A phenylalanine sits on a helix of this bacterial nucleotidyltransferase, offering its aromatic ring to any binder that comes near. A leucine and a methionine lie close by, and acidic side chains follow along the helix and on the neighboring strands. The binder facing this site is a 125-residue nanobody.

Target: MMTQRTIVAALNGKRAYMHEQFGVKKLALFGSFAAGTAGKSSDVDLIIEFDRPIGLKFMRLAEYLEKLLGRKVDVLTPDGLKGIRTKTAADSIRKGLKYV

Starting nanobody: EVQLVESGGGVVQPGGSLRLSCAASGFTLSSSPMYWYRQAAGIERELIAYITRLGYIAYVDSVKGRFTISRDNSENTMYLQMNSLRAEDTGLYYCARTGDSQSSATTKPEDMAHWGQGTLVTVSS

In silico complex, binder last:
Amino acid sequence: MMTQRTIVAALNGKRAYMHEQFGVKKLALFGSFAAGTAGKSSDVDLIIEFDRPIGLKFMRLAEYLEKLLGRKVDVLTPDGLKGIRTKTAADSIRKGLKYV
Amino acid sequence: EVQLVESGGGVVQPGGSLRLSCAASGFTLSSSPMYWYRQAAGIERELIAYITRLGYIAYVDSVKGRFTISRDNSENTMYLQMNSLRAEDTGLYYCARTGDSQSSATTKPEDMAHWGQGTLVTVSS
């Protein structure tokens, strides 16, 4: 069963590759894995900051991450976070981030 | 029952605009990634735009800057605003979604669980 620790370790092991191939600059967990409430079918929720626009390579990154982590991955960006209209929801995500 | 119904297609001159709608029922639109595909005569369906569950948007290079995908969760409807239309944009436009158990990373048409019937866009001089 994937835990926060195993997810963070797997992502850290691939930081150079993800930066080189997909422009991943910063990477953090949020949601149930960051909160410690994940079940065995929980998606992995990630916030990813890119150093350049990657267009449809984003889909290849998402596929890569799902294979690496063995479960569905949902990705938020800093711009997507700014689009969250409820300040309380956005603040909760920011406070709960677990940086990789 | 999941249903997707496209509308808003029509005939326009080059440089014109159309707004396509994809009305969804049987699921909450923001609960899965949503896709726009198009199919020109004699060609396989091609992905043109994608919006993830959490709102990341990607376009193929040929439409970037001209097309804008959006969604209105209160109407359970996805949109495709098409500007600066060209003859090569002519085709049947579909919206699609994957099934609940399918990877949200796929771009393969065979991985889509649900398709609309399509709405025809014709760009003619």

Numbering runs sequentially along each chain, with no antibody scheme. Nothing here is measured in a lab: the structures are computed, and so is the verdict on every mutation.

At the start, the nanobody's CDR2 loop covers that phenylalanine, target F58, with Y50, T52 and Y56. Binder R53 forms salt bridges to target D45 and D74, and binder L54 lies along the target strand from D74 to L76. From CDR3, S103 and S104 hydrogen bond to target E66. Each variant is built on the best design so far, the incumbent, and compared with it. All mutations are in the binder.

Is the A58→L variant going to bind the target worse?

Prediction: Yes, worse. This CDR2 alanine only grazes target G55 and L56, and with leucine the nanobody cannot be placed reliably. The branched side chain may be too bulky here, though no dependable structure shows a clash.

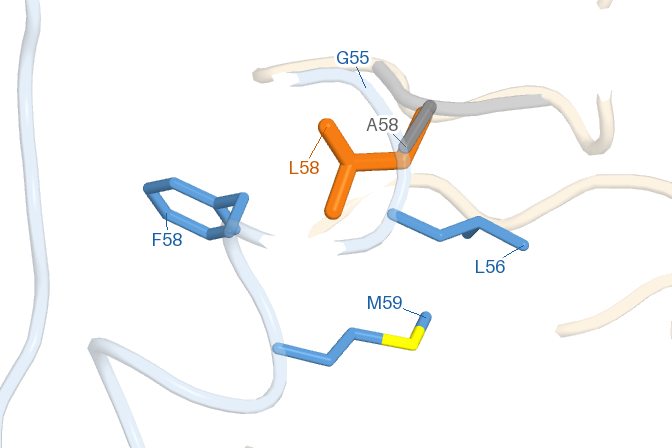
A58→L laid onto the incumbent's pose, with the old side chain gray, the new one orange, and target G55, L56, F58 and M59 blue. These views use one predicted model apiece and draw its polar contacts as dashes; only those that persist from model to model count as bonds in the text.

What does S32→Y + T98→K + T106→S do to the binder's affinity for the target?

Prediction: Lowers it. None of the original residues, one in CDR1 and two in CDR3, keeps a steady contact with the target, and the variant has no trustworthy pose. The contacts don't explain the drop.

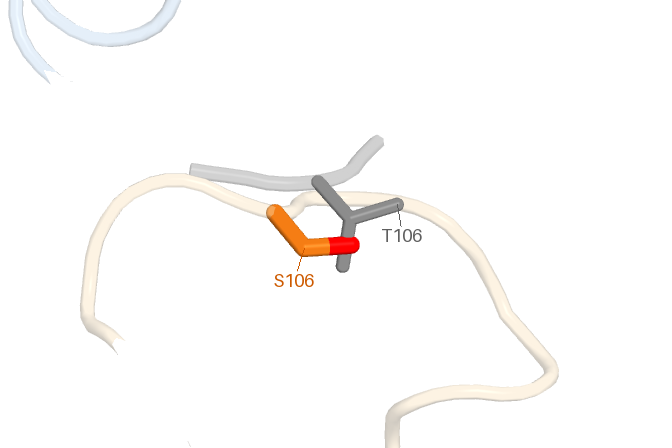
T106→S, with no target residue close enough to draw.

Does Y50→S + L54→I + Q102→I strengthen or weaken the complex with the target?

Prediction: Weakens it. In the incumbent, Y50 rests against target F58 and M59, L54 lines the target strand, and Q102 brushes target K72. The variant's placement is uncertain. Serine gives up hydrophobic surface and isoleucine branches closer to the backbone than leucine, so either could spoil the fit.

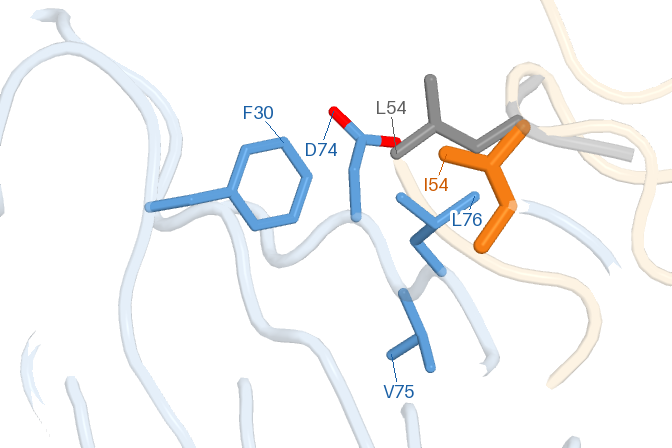
L54→I laid onto the incumbent's pose, beside target F30, D74, V75 and L76.

Does S104→N raise binding?

Prediction: It does. The serine hydrogen bonds only to target E66. Asparagine holds E66 through its backbone, leans on target K72, and hydrogen bonds to target D74 and the backbone of V73. Its longer amide, both donor and acceptor, seems to tie CDR3 to the strand as well as the helix. This variant becomes the incumbent.

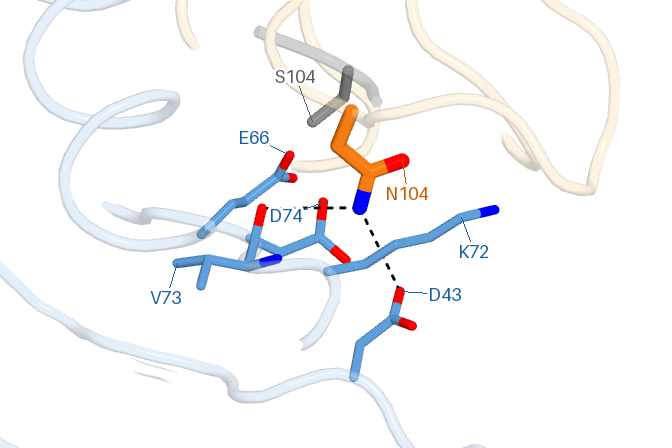
S104→N among target D43, E66, K72, V73 and D74.

Is binding lost with T52→L + R53→S + T106→E?

Prediction: Yes, it declines steeply. No convincing complex emerges. Serine cannot replace the salt bridges from binder R53 to target D45 and D74, and position 106, which only skims target M59, gains a negative charge. Both plausibly suit an acidic site poorly, but their effects can't be separated from that of T52→L.

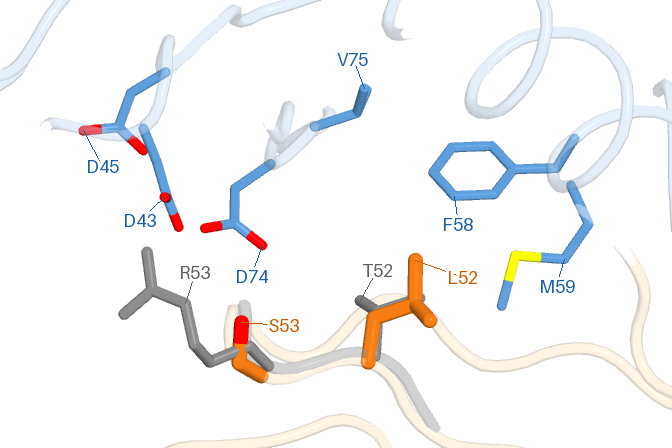
T52→L and R53→S laid onto the incumbent's pose, near target D45, F58, M59 and D74.

Will the S101→G + N104→A + T106→S variant bind the target worse?

Prediction: Yes, worse. Binder S101 and T106 make only glancing contacts, with target K72 and M59 respectively, whereas N104 is well connected. The variant's pose is unresolved, but alanine has no amide to offer the target strand, which makes it the likeliest cause.

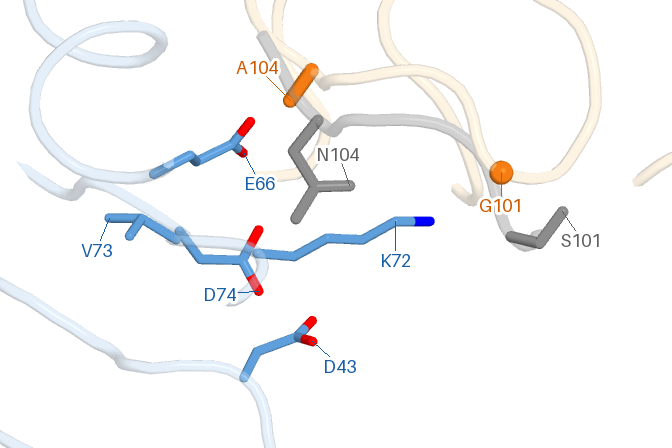
N104→A and S101→G, with target D43, E66, K72, V73 and D74.

What does Y50→I do to affinity?

Prediction: Raises it. The incumbent's tyrosine touches target L56 and M59 and hydrogen bonds to the M59 backbone. Isoleucine keeps only the packing against M59, and binder R53 loses its salt bridge to target D45. The contacts alone don't explain the gain, though a compact aliphatic group may sit more comfortably against methionine. I50 joins N104 in the incumbent.

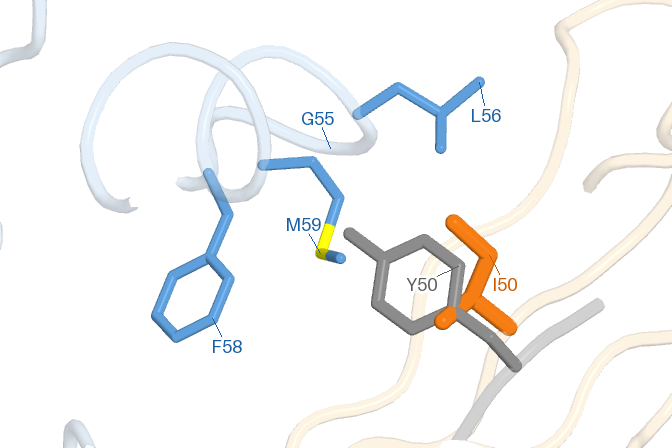
Y50→I beside target G55, L56, F58 and M59.

Does Y56→W strengthen or weaken the complex?

Prediction: Weakens it greatly. Both rings lie against target F58 and T77, but only tyrosine hydrogen bonds to the backbone of target G55. Binder L54 also loses touch with target V75. Aromatic surface alone appears insufficient: the hydroxyl probably matters, and the larger indole may disturb the rest of CDR2.

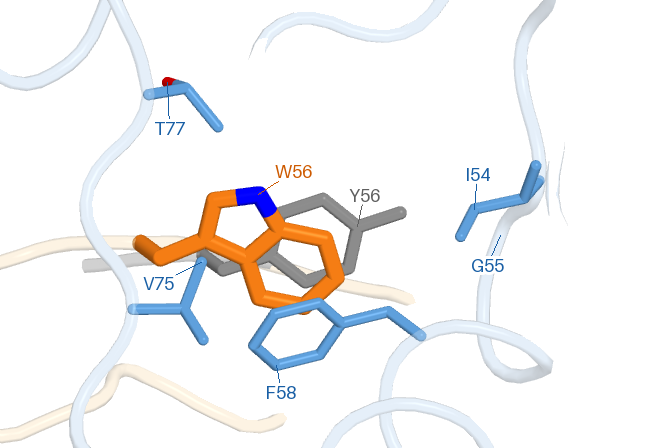
Y56→W with target I54, G55, F58, V75 and T77.

Is binding lost with R53→Y + Y56→L + S103→Y?

Prediction: Yes, it falls a long way. These mutations replace the side chains that form a salt bridge to target D74 and hydrogen bonds to target G55 and E66. The variant finds no reliable position, perhaps because polar anchors in both loops change at once.

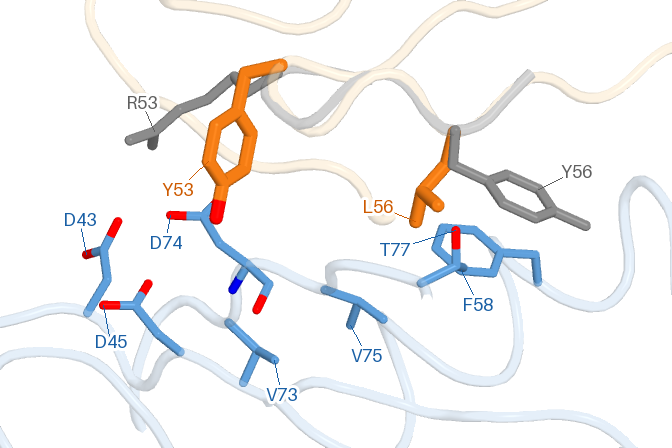
Y56→L and R53→Y laid onto the incumbent's pose, near target D45, F58, D74 and T77.

Does A58→M + S103→D + A105→W raise binding?

Prediction: It doesn't; it lowers it sharply. Methionine extends alanine's contact with target L56 to G55, F58 and M59. Tryptophan spreads over target F58, M59 and A62 and adds hydrogen bonds, where alanine meets just A62 and E63. But aspartate turns a hydrogen bond with target E66 into a meeting of like charges, and the binder's bonds from Y56 to target G55 and from D100 and Q102 to target K72 vanish. Repulsion and crowding may together outweigh the extra surface.

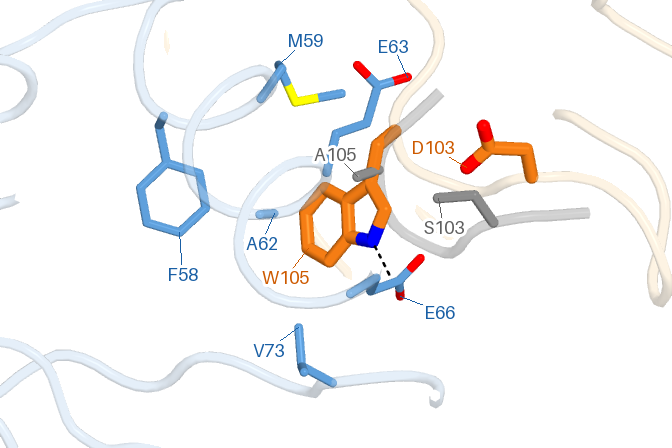
A105→W and S103→D, with target F58, M59, A62, E63 and E66.

Is the Q102→K variant going to bind worse?

Prediction: No, about equally. Either residue hydrogen bonds to target K72 through its own backbone, which is presumably why swapping the side chain matters so little. The incumbent keeps Q102.

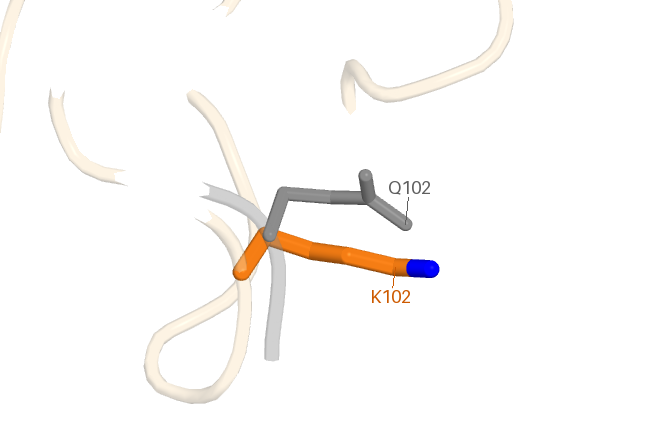
Q102→K, with no target residue close enough to draw.

What does N104→I + A105→S do to affinity?

Prediction: Lowers it. Isoleucine finds nonpolar contacts with target F58, A62 and V73 but gives up asparagine's hydrogen bonds to E66 and D74. Serine retains alanine's contacts with target A62 and E63 and adds a bond to E66. Elsewhere, binder Y56 loses its bond to target G55, and binder S101 replaces D100 and Q102 at target K72. Losing the amide looks like the more probable cause.

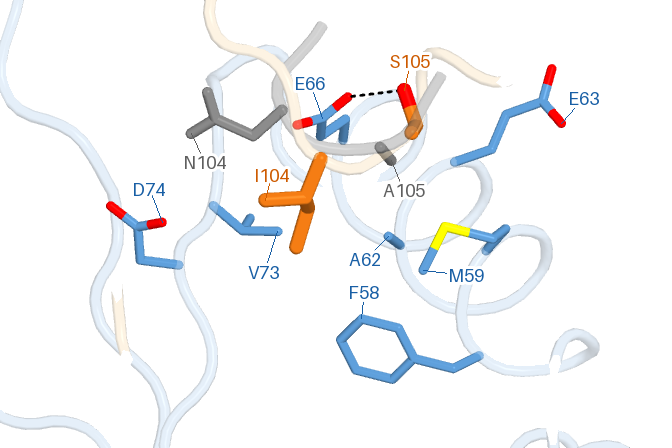
N104→I and A105→S, with target F58, A62, E63, E66, V73 and D74.

Does R53→S + S103→A + T107→D strengthen or weaken the complex?

Prediction: Weakens it severely. Binder position 53 loses its salt bridge to target D74, and position 103 trades a hydrogen bond with target E66 for simple contact with D74. The new aspartate stays against target M59 and pairs with R60, but also sits near the negative E63. Binder N104 lets go of target E66 as well. The new salt bridge apparently can't pay for all this.

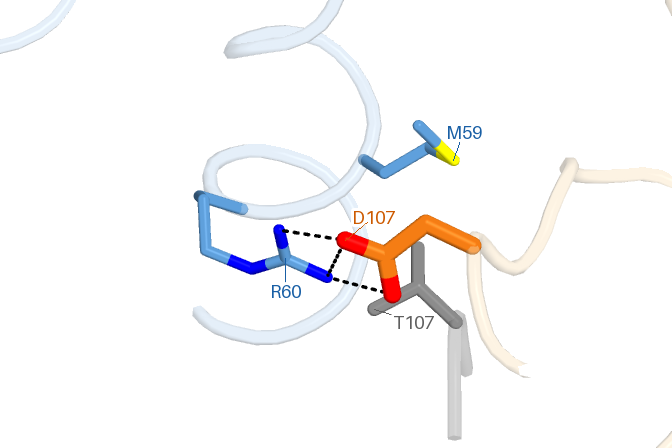
T107→D beside target M59 and R60.

Is binding lost with R53→K + L54→Y?

Prediction: No, it's gained. Lysine preserves the salt bridge to target D74. Tyrosine covers target D74, V75 and L76 as leucine does, then reaches further to touch F30 and D45 and hydrogen bond to D45. Binder Y56 slips off target T77. The tyrosine's reach is a tempting explanation, although neither mutation is tested alone. Both enter the incumbent.

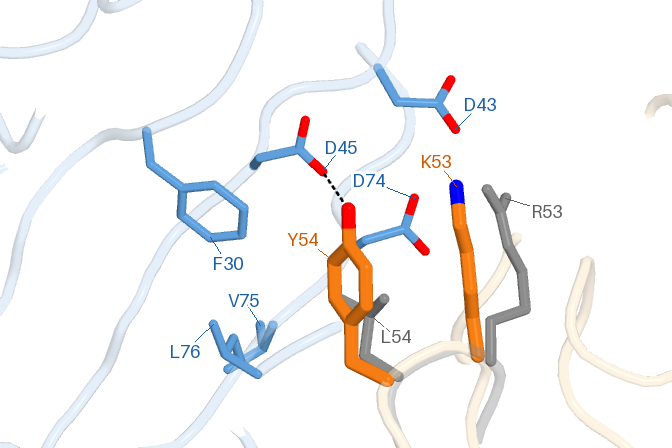
L54→Y and R53→K, with target F30, D45, D74, V75 and L76.

Does T98→K + S103→P + A105→S raise binding?

Prediction: It does. Serine 105 stays against target A62 and E63 and grips E66 with both side chain and backbone. Proline gives up the bond from position 103 to E66 but may stiffen the loop, and binder N104 regains its bond to the backbone of target V73. Position 98, previously without a steady contact, now puts a positive charge near target K72, so it may be tolerated more than helpful. All three are carried forward, their separate shares unknown.

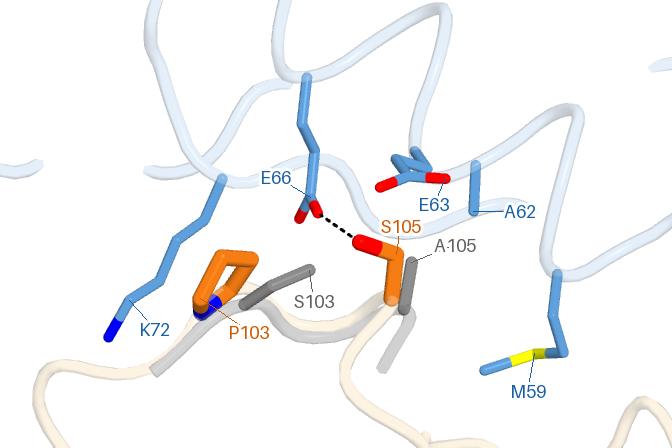
A105→S and S103→P, with target M59, A62, E63, E66 and K72.

Will the P103→I + S105→K variant bind the target worse?

Prediction: Yes, much worse. Where proline lightly touches target E66 and K72, isoleucine settles against G70 and R71. Lysine forfeits serine's bonds to target E66 and hardly reaches E63. Binder N104 loses its bond to target E66 and its packing against K72. The loop seems to shift, and new links from binder D100 to target K72 and binder T107 to target E63 don't compensate.

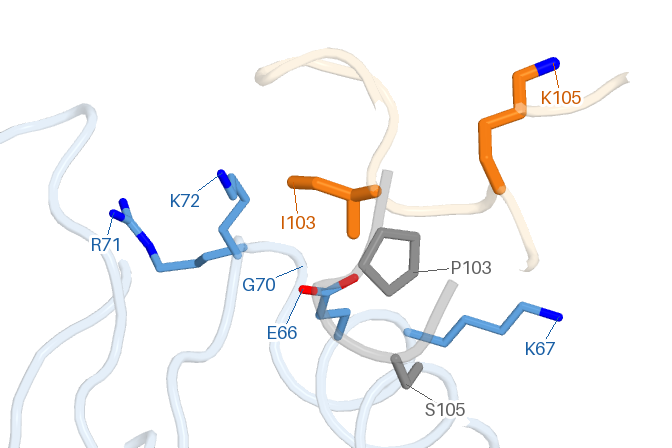
P103→I and S105→K, with the incumbent laid onto the variant's pose, near target E66, K67, G70, R71 and K72.

The best design overall carries Y50→I + R53→K + L54→Y + T98→K + S103→P + S104→N + A105→S. It is predicted to bind far better than the starting nanobody, with a confidently modelled interface.

Final nanobody: EVQLVESGGGVVQPGGSLRLSCAASGFTLSSSPMYWYRQAAGIERELIAIITKYGYIAYVDSVKGRFTISRDNSENTMYLQMNSLRAEDTGLYYCARKGDSQPNSTTKPEDMAHWGQGTLVTVSS

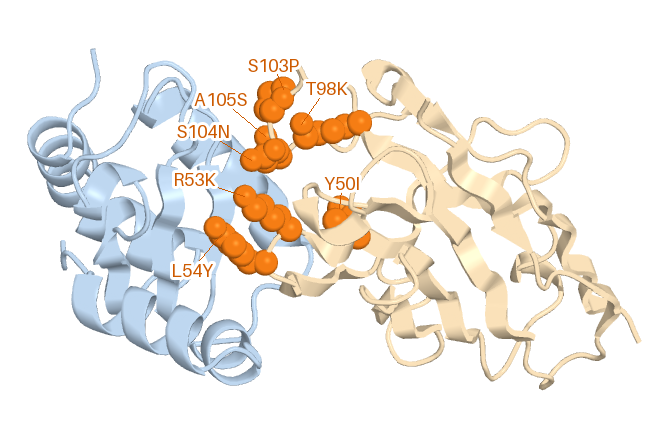
The whole final complex, with the target pale blue, the binder pale orange, and side chains that differ from the start as orange spheres.

So what does this target want? In CDR2, the predictions favor a compact hydrophobic residue at 50 against target M59, a positive charge at 53 for target D74, and a tyrosine at 54 that spans the strand and reaches target D45. They also favor tyrosine at 56, with its ring on target F58 and a hydrogen bond to the G55 backbone.

In CDR3, they favor small polar side chains: asparagine at 104 for target D43, V73 and D74, and serine at 105 for target E66, at least alongside binder N104, P103 and K98. Position 102 accepts glutamine or lysine.

The predictions disfavor tryptophan at 56. With less certainty, since most of these mutations come in groups, they also argue against bulk at 58 or 105, a nonpolar residue at 104, losing the charge at 53, and acidic side chains beside target E63 or E66.